# Side-chain chemistry at the interface of a minibinder with a DUF4440 domain

The site considered here, on a DUF4440 domain-containing protein, poses a problem of mixed chemistry. Aromatic and aliphatic side chains on its helices and strands lie close to polar groups and to loops bearing both positive and negative charges. A binder must cover the nonpolar surface while compensating any polar group that it deprives of water.

The target sequence is: MLLLTLPLLAAGLAAAPSPAEDLRQQIRQADTQLFAVAFEACDADRAAAMTTEDMEFFHDKDGKSASSREDFRRSVANMCSNARKGGWSLRRELVEPSLQVFPLHDERALEIGDHRFHERGKDGVERWVGQARFIQVWRRVDGRWLAERVISYDHRAAD

The starting 90-residue minibinder is: MSSSKIEKFIDIVLEDGKPTERKVIYWFQFYFFFGYALDDDEIDELLERLKPRWKKIVKENNGGDDDDDEAIDRLFRRLRRAVFRKFGER

Backbone model:
């Protein structure tokens, strides 16, 4: 009687991430896509669609800068209009080694980390212009992670 | 933009006592992300109100050396060109 001699399980199971690593990868992907859409693509409608309707944005220098998805959409649209007029763009970099992600109850996740901001001018040269720390709450809605609370603090301009 | 928002911006730029052109540009970009677009008159008003406060901080740091005022005037001509290049309508 021929018994199972197939080592099929080793190849597929050895690479599977833990639930914590899987959550971290999902949140990192949602986070980087949100800011790529908002800053690099400058698509305010798509960026807003990546937030909950009741999202809030807190900034250490400006206080509560968005009280809703629509406020966030307007902020992105305003920045993008000025960037287009001036011929510059911003890129937000997630500082990967700083990233921490924790599950929360009720289909949520907590994200903590550092981010940097880079400017590209008309000459196409990119330069680092500032940094901050952030705390974000994400909510899973219909299989997608949407930003529910965004806190950006300890903002410092590059020297 | 209201006068209080201009003063808030200036306070942020000057808060560490070490203002630079790069910090002004950064805060313009950042402020526009969470605030209003500034038109050319508002940019000029902001820079006009920033300059005397900048001179005061530099003077206090250097014990009242008046030669710094001329250097700051030259800096502000350069700064104005840089700001209008990135944020001005012209």
């Amino acid at each position: 009687m021929l018994l199972l001699t197939l080592p099929l399980l080793a190849a597929g199971l050895a690479a599977a991430p833990s639930p914590a690593e899987d959550l971290r990868q999902q949140i990192r992907q949602a986070d980087t896509q949100l800011f790529a859409v908002a800053f690099e693509a400058c698509d305010a409608d798509r960026a807003a669609a990546m937030t909950t309707e009741d999202m809030e944005f807190f900034h250490d220098k400006d206080g509560k800068s968005a009280s809703s998805r629509e406020d966030f959409r307007r902020s992105v649209a305003n920045m993008c209009s000025n960037a287009r007029k001036g011929g510059w763009s911003l890129r937000r970099e997630l500082v990967e080694p700083s990233l921490q992600v924790f599950p929360l109850h009720d289909e949520r996740a907590l994200e903590i980390g550092d981010h940097r901001f880079h400017e590209r001018g008309k000459d196409g040269v990119e330069r680092w212009v500032g940094q901050a720390r952030f705390i974000q709450v994400w909510r899973r809605v219909d299989g997608r992670w949407l930003a529910e609370r965004v806190i950006s603090y300890d903002h410092r301009a590059a020297d | 933009m209201s006068s209080s928002k201009i003063e808030k911006f200036i306070d942020i730029v000057l808060e560490d006592g070490k203002p630079t052109e790069r910090k002004v540009i950064y805060w313009f970009q950042f402020y526009f992300f969470f605030g209003y677009a500034l038109d050319d008159d508002e940019i000029d008003e902001l820079l006009e109100r920033l300059k005397p406060r900048w001179k005061k901080i530099v003077k206090e740091n250097n014990g009242g050396d008046d030669d710094d005022d001329e250097a700051i005037d030259r800096l502000f001509r350069r700064l104005r060109r840089a700001v209008f290049r990135k944020f001005g309508e012209r």

All structures and binding changes described here are computational predictions, not measurements. Each design applies one or more edits to the baseline, the best binder found up to that point, and is judged against it.

## 1. Y26F

Tyr26, in the binder's second helix, rests against target Val129, Gly130, Arg156 and Ala157 and hydrogen-bonds to His155. Y26F, when placed in the baseline, unfavorably shifts predicted binding.

The model no longer settles on a bound arrangement. Phenylalanine keeps the ring and lacks only the hydroxyl, so this polar group probably helps to seat the side chain. The starting design remains the baseline.

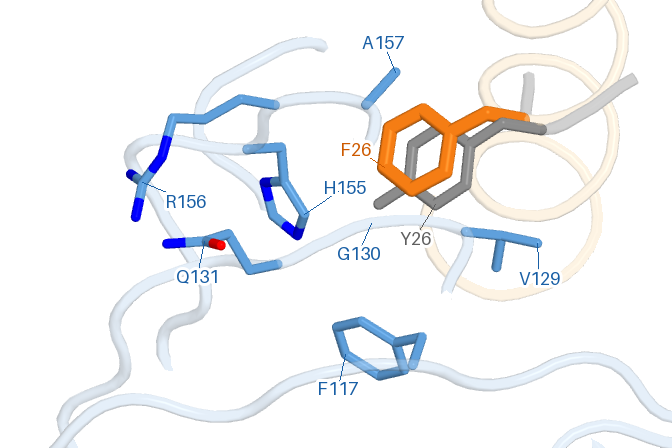
The Y26F edit near target Val129, Gly130, His155, Arg156 and Ala157, with the old side chain in gray, the new one in orange and target residues in blue. In every panel, a dashed line is a polar contact in that particular model; the text goes by what most predictions agree on, which may be fewer bonds.

## 2. E15I

Glu15, in the binder's first helix, forms a salt bridge with target Lys61. From the prediction, it seems that E15I is strongly unfavorable to binding.

No reliable complex emerges, and the edit is discarded. Isoleucine cannot pair with a lysine's charge, which may matter in a baseline that uses this salt bridge.

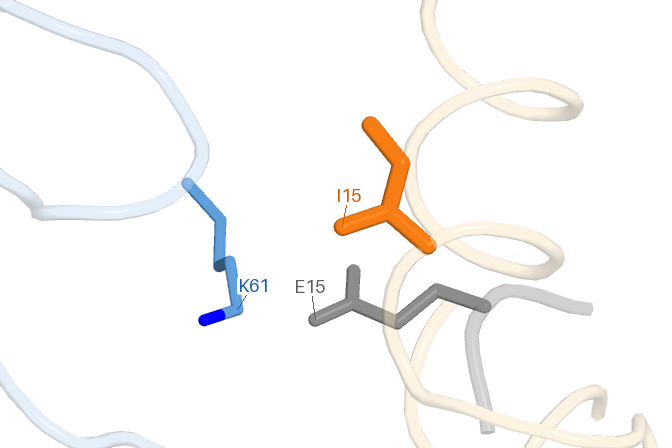
The E15I edit beside target Lys61.

## 3. F30S/L38P/F87L

Binder Phe30, in the second helix, grazes target His59, while Leu38, in the following loop, has no persistent partner. Phe87, in the fourth helix, lies against target Trp88. Predicted binding after F30S/L38P/F87L is improved, and this design becomes the baseline.

Neither Ser30 nor Pro38 holds a steady contact, and Leu87 only brushes target Lys85 and Gly86. The gains lie elsewhere: binder Asp16 hydrogen-bonds to the backbone of target Ala157, binder Trp27 meets target Arg156, and the backbone of binder Phe33 bonds to target Asn82. Binder Tyr26 loses its bond to target His155, and binder Phe34 leaves target Phe57. Removing two bulky rings and stiffening a loop may let the binder settle differently, but no single edit can be credited.

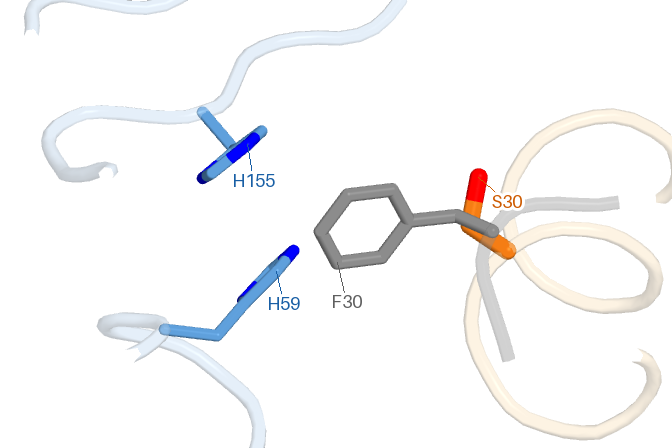
The F30S edit with target His59 and His155.

## 4. I12L

Ile12, in the binder's first helix, packs against target Lys61. Our calculations indicate that I12L strongly disfavors complex formation.

The binder is left without a well-defined placement, and the baseline stands. Because the two residues are isomers, shape is the likely issue, either against the lysine's aliphatic stem or within the binder itself.

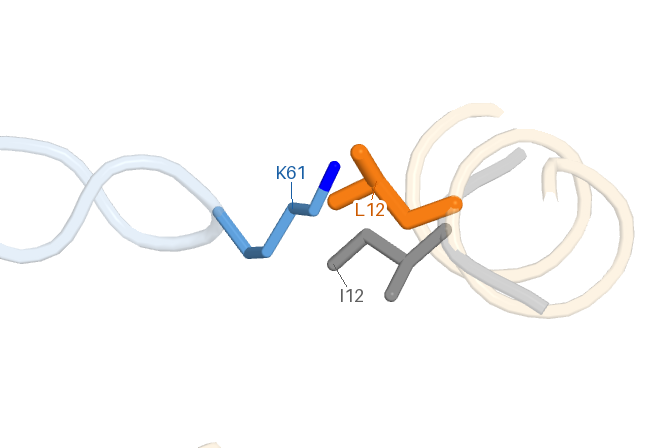
The I12L edit near target Lys61, with the variant superimposed on the earlier design's pose.

## 5. E15D/Y31F/F34L

Binder Glu15 has no lasting target contact in this baseline. In the second helix, Tyr31 lightly touches target Lys61 and Asp62, while Phe34 packs against target Phe39, Ser75 and Met79 and bonds through its backbone to Asn78. Together, the edits shift predicted binding sharply for the worse.

The complex is poorly defined, and none of them is kept. Leucine may cover the nonpolar patch less well than a flat ring, although the other edits could contribute.

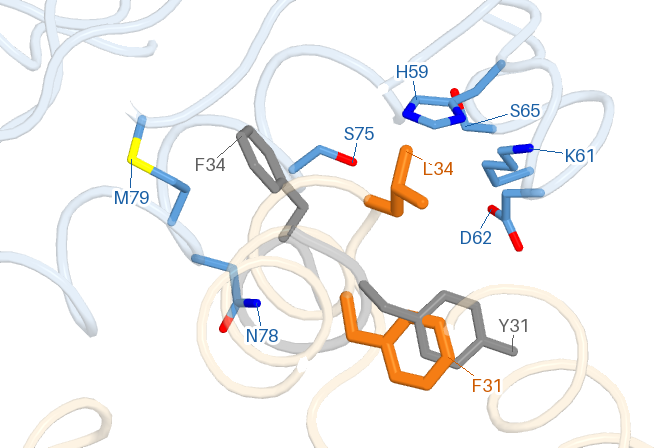
The F34L and Y31F edits among target Lys61, Asp62, Ser75, Asn78 and Met79.

## 6. E15D/F34W/R85H

The same shortening of binder Glu15 now accompanies a larger ring in place of Phe34, on the target's Phe39 and Met79 patch. Binder Arg85, in the fourth helix, only skims target Gly86. The combination appears unfavorable to binding in the model and is set aside.

Trp34 lies against target Phe72 and Ser75, with a backbone bond to the latter. Asp15 remains unengaged, and His85 grazes target Gly86 and Lys122. Neighboring Phe33 loses its hydrogen bonds to target Met79 and Asn82 and its packing on Trp88, suggesting that the larger ring displaces this stretch of helix, though its effect is not isolated.

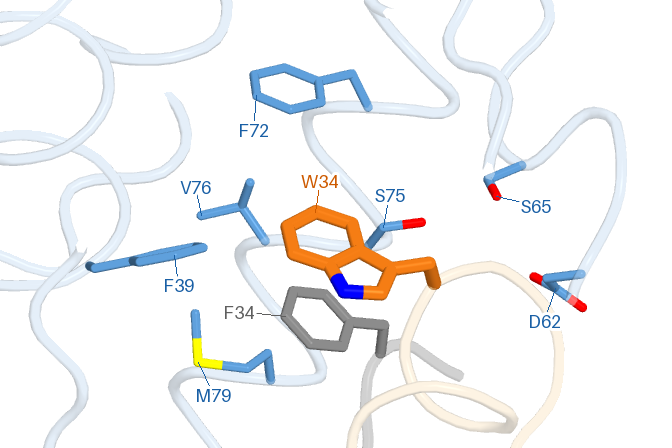
The F34W edit among target Phe39, Phe72, Ser75 and Met79.

## 7. D16Y/F33L/L87Y

Binder Asp16, in a loop, lies against target Arg156 and bonds to the backbone of Ala157. Binder Phe33 packs on target Asn82 and Trp88, with backbone bonds to Met79 and Asn82, while binder Leu87 brushes target Lys85 and Gly86. Computed binding after these edits is greatly reduced.

No dependable pose results, so the baseline is retained. Losing either an acid beside an arginine or a ring beside a tryptophan could be responsible, as could the added bulk at position 87.

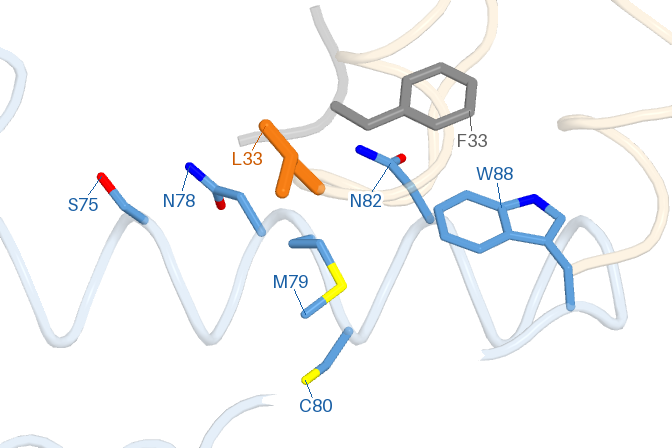
The F33L edit near target Met79, Asn82 and Trp88, with the variant overlaid on the earlier design's pose.

## 8. K86I

Lys86, in the binder's fourth helix, forms a salt bridge with target Glu119 and a backbone hydrogen bond with Trp88. The calculations indicate that K86I heavily disfavors the complex.

The model cannot place this binder with confidence, and the edit is dropped. Isoleucine could still make the backbone bond, so the lysine's charge and reach are the likelier losses.

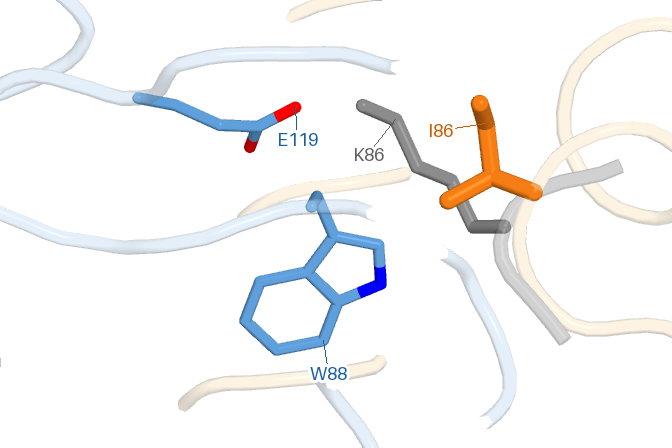
The K86I edit beside target Trp88 and Glu119, with the variant superimposed on the earlier design's pose.

## 9. K23R

Lys23, in the binder's second helix, packs on target Ala157 and pairs with Asp159. Placed in the baseline, K23R shifts predicted binding far in the unfavorable direction.

The bound arrangement becomes uncertain, and lysine stays. Since the charge is conserved, the contacts offer no clear explanation; the broader guanidinium group may simply fit poorly.

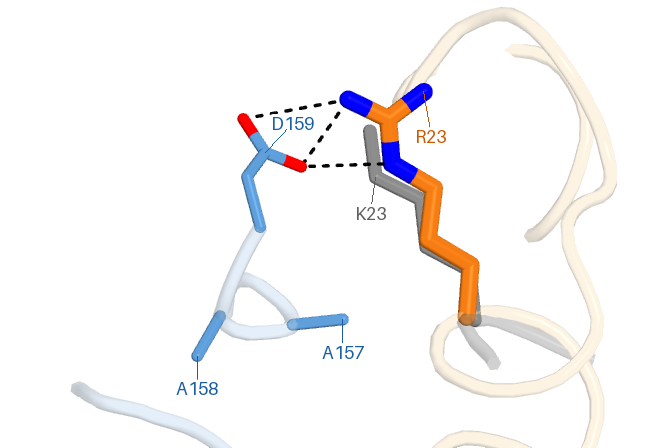
The K23R edit alongside target Ala157, Ala158 and Asp159.

## 10. A37N

Ala37, in the loop after the binder's second helix, makes only glancing contact with target Asn82. It seems from the modelling that A37N is favorable to binding, and it joins the baseline.

Asn37 itself only skims target Asn78 and Asn82. However, binder Lys8 gains a hydrogen bond to the backbone of target Asp62, and binder Phe32 gains packing on target Met79 and a backbone bond to Asn78. Binder Phe33 gives up its bonds to target Met79 and Asn82, and binder Trp27 leaves target Arg156. An amide suits these polar surroundings, but the benefit may be indirect, arising from how the helix sits.

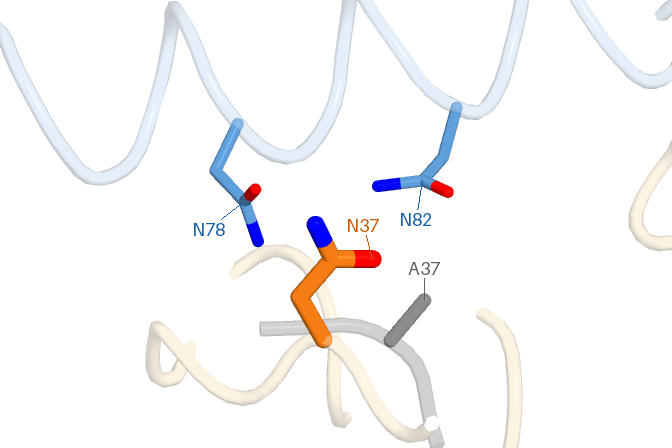
The A37N edit near target Asn78 and Asn82.

## 11. K8A/I12V/F33K

In the binder's first helix, Lys8 bonds to the backbone of target Lys61 and Asp62, and Ile12 packs on Lys61. Binder Phe33 now nestles among target Phe39, Phe57, Phe72, Ser75 and Met79. Predicted binding after K8A/I12V/F33K is much reduced.

With no credible pose, the edits are rejected. Placing a charge in that largely nonpolar pocket should be costly, but the two shortened side chains also threaten the hold on the target's Lys61 loop.

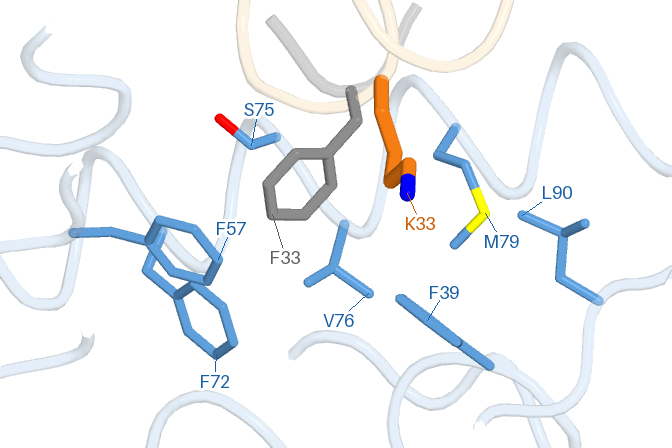
The F33K edit among target Phe39, Phe57, Phe72, Ser75 and Met79.

## 12. R22Y/W27Y/F33R

All three edits fall in the binder's second helix. Arg22 lies against target Asp159 and bonds to its backbone, Trp27 packs on target Lys61 and His155, and Phe33 occupies the aromatic pocket. Our calculations indicate that the set strongly disfavors complex formation.

The prediction yields no settled complex, and the baseline is unchanged. Arginine, like lysine, is probably a poor partner for the target's phenylalanines, although the two tyrosines may share the blame.

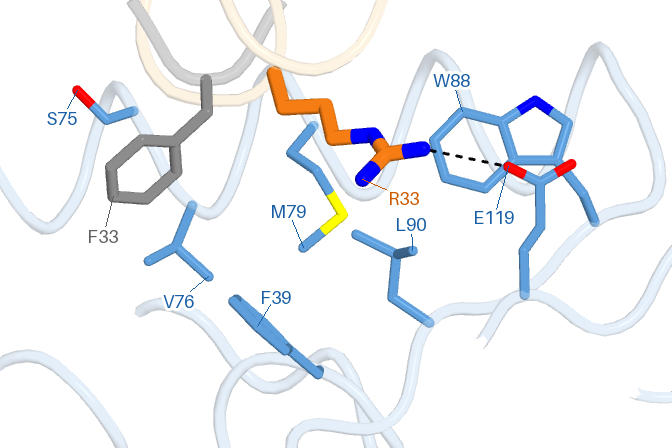
The F33R edit with target Phe39, Met79, Trp88 and Glu119.

## 13. W27D/Y31V/G35Q

Along the binder's second helix, Trp27 rests on target Lys61 and His155, Tyr31 has no regular partner, and Gly35 just reaches target Asn78. W27D/Y31V/G35Q favorably shifts predicted binding, and all three edits are carried forward.

The binder moves on the target. Asp27 forms a salt bridge with target Lys61, and Val31 packs on Asp62. Gln35 packs against and hydrogen-bonds to target Asp62, bonds to the backbone of Ser65, and uses its own backbone to engage Asn78. Binder Tyr26 also regains its bond to target His155.

In exchange, binder Glu15 loses the salt bridge to target Lys61 that it had recovered. Binder Lys23 leaves target Ala157 and Asp159 and approaches the like charge of Lys61. The new polar partners for the Lys61 loop plausibly outweigh these costs, but their contributions cannot be separated.

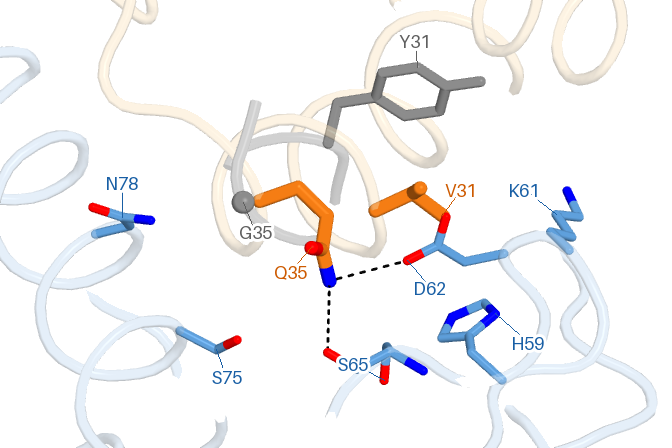
The G35Q and Y31V edits among target Lys61, Asp62, Ser65 and Asn78.

## 14. I12L/F33S/K86M

Binder Ile12 still packs on target Lys61, and binder Lys86 still engages target Glu119 and Trp88. Binder Phe33 is back against target Asn82 and Trp88, with backbone bonds to Met79 and Asn82. These edits seem highly unfavorable to binding in the prediction.

No trustworthy pose is found, and none is adopted. The result agrees with the earlier single edits at positions 12 and 86, so it says little about serine at position 33.

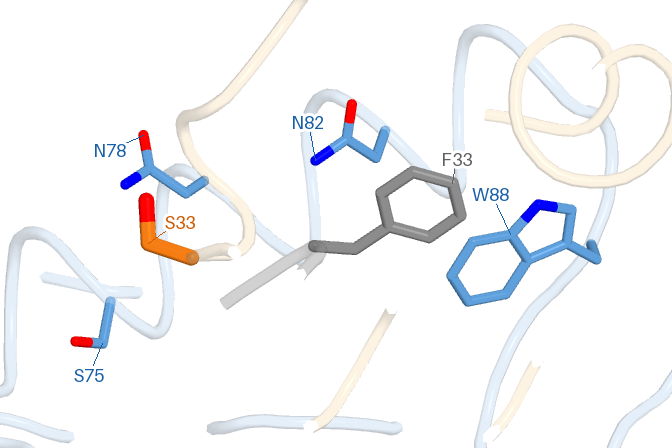
The F33S edit near target Asn78, Asn82 and Trp88, with the variant overlaid on the earlier design's pose.

## 15. I12T/Q35P/P38M

Binder Ile12 contacts target Lys61, and binder Gln35 links target Asp62, Ser65 and Asn78. The backbone of binder Pro38 now bonds to target Lys85. Modelled binding after I12T/Q35P/P38M falls steeply.

The complex is left unresolved, and the baseline holds. Proline removes the glutamine's amide and may distort the helix, while threonine reduces nonpolar packing and methionine loosens the loop. Any of these could contribute.

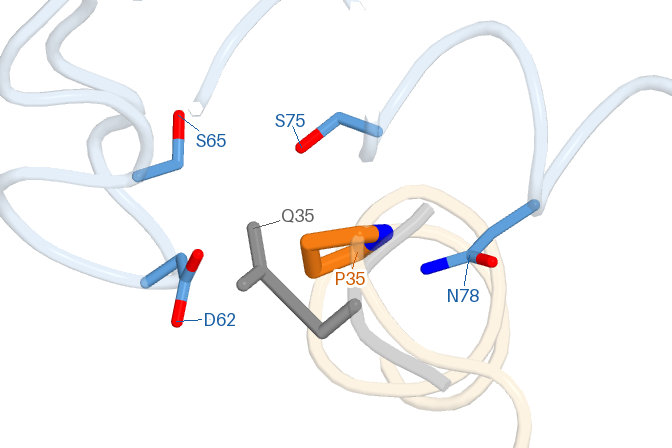
The Q35P edit with target Asp62, Ser65, Ser75 and Asn78.

## 16. Y26F/D40V/I57A

Binder Tyr26 lies across target Val129, Gly130 and His155 to Ala157, hydrogen-bonding to His155. Asp40 and Ile57, in the binder's third helix, have no consistent target contact. The calculations indicate that these edits greatly disfavor the complex.

The binder again lacks a convincing placement, and the edits are abandoned. Loss of the hydroxyl echoes the first design, but the larger penalty could also reflect a disturbed binder fold.

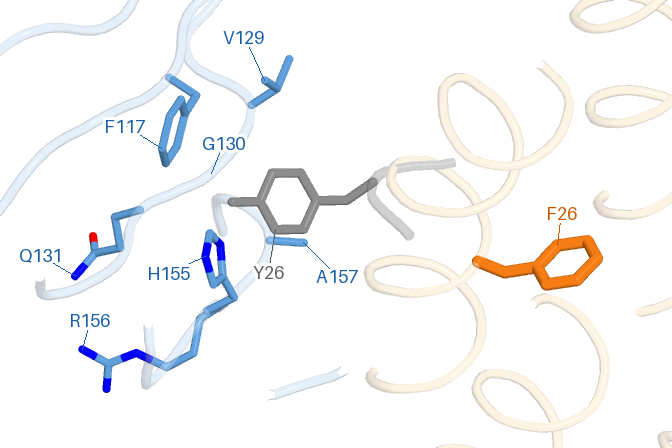
The Y26F edit near target Val129, Gly130, His155, Arg156 and Ala157, with the variant superimposed on the earlier design's pose.

## 17. N37A

In the current pose, binder Asn37 hydrogen-bonds to target Ser81 and Lys85. N37A, when placed in the baseline, shifts predicted binding very unfavorably, so asparagine is retained.

Ala37 merely brushes target Asn82. The backbone bonds from binder Tyr36 and Pro38 to target Asn82 and Lys85 disappear, as does the packing of binder Val31 on target Asp62. New packing of binder Asp27 and Ser30 on target Lys61 evidently does not compensate. The amide appears to hold the surrounding loop against the target's helix.

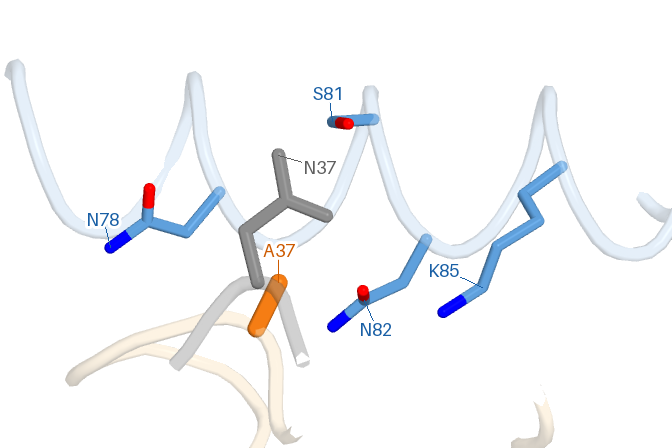
The N37A edit with target Asn78, Ser81, Asn82 and Lys85.

## What the target asks of a binder

The best binder is design 13, which carries W27D/F30S/Y31V/G35Q/A37N/L38P/F87L. Its interface is confidently modelled, and its predicted binding is far better than that of the starting design.

Its sequence is: MSSSKIEKFIDIVLEDGKPTERKVIYDFQSVFFFQYNPDDDEIDELLERLKPRWKKIVKENNGGDDDDDEAIDRLFRRLRRAVFRKLGER

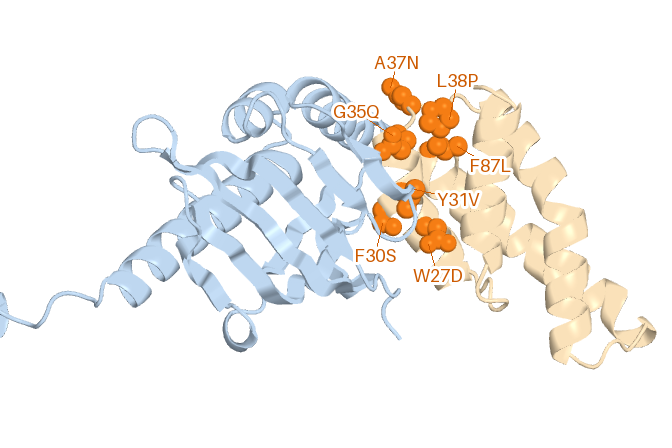
The whole final complex, with the target in pale blue, the binder in pale orange and the side chains that differ from the start as orange spheres.

The predictions favor an interface built on the binder's second helix and the following loop, braced by the first and fourth helices. Single edits support tyrosine at binder position 26 beside target His155, isoleucine at 12 against target Lys61, lysine at 86 opposite target Glu119, and asparagine at 37 beside target Ser81 and Lys85.

Grouped edits suggest, less directly, keeping phenylalanine at binder positions 33 and 34, over target Trp88, Phe39 and Met79. Around target Lys61 and Asp62, the favored arrangement combines an acid at binder position 27, a compact nonpolar residue at 31, an amide at 35 and the original Lys8.

The predictions argue against stripping polar groups from binder positions 26, 37 and 86, and more tentatively against a charge at 33, a different size at 34 or proline at 35. Glu15 and Lys23 are also best left in place, although their salt bridges are absent from the final pose. Even conservative edits such as I12L and K23R carry large predicted penalties, so this site appears to select for side-chain shape as well as chemical class.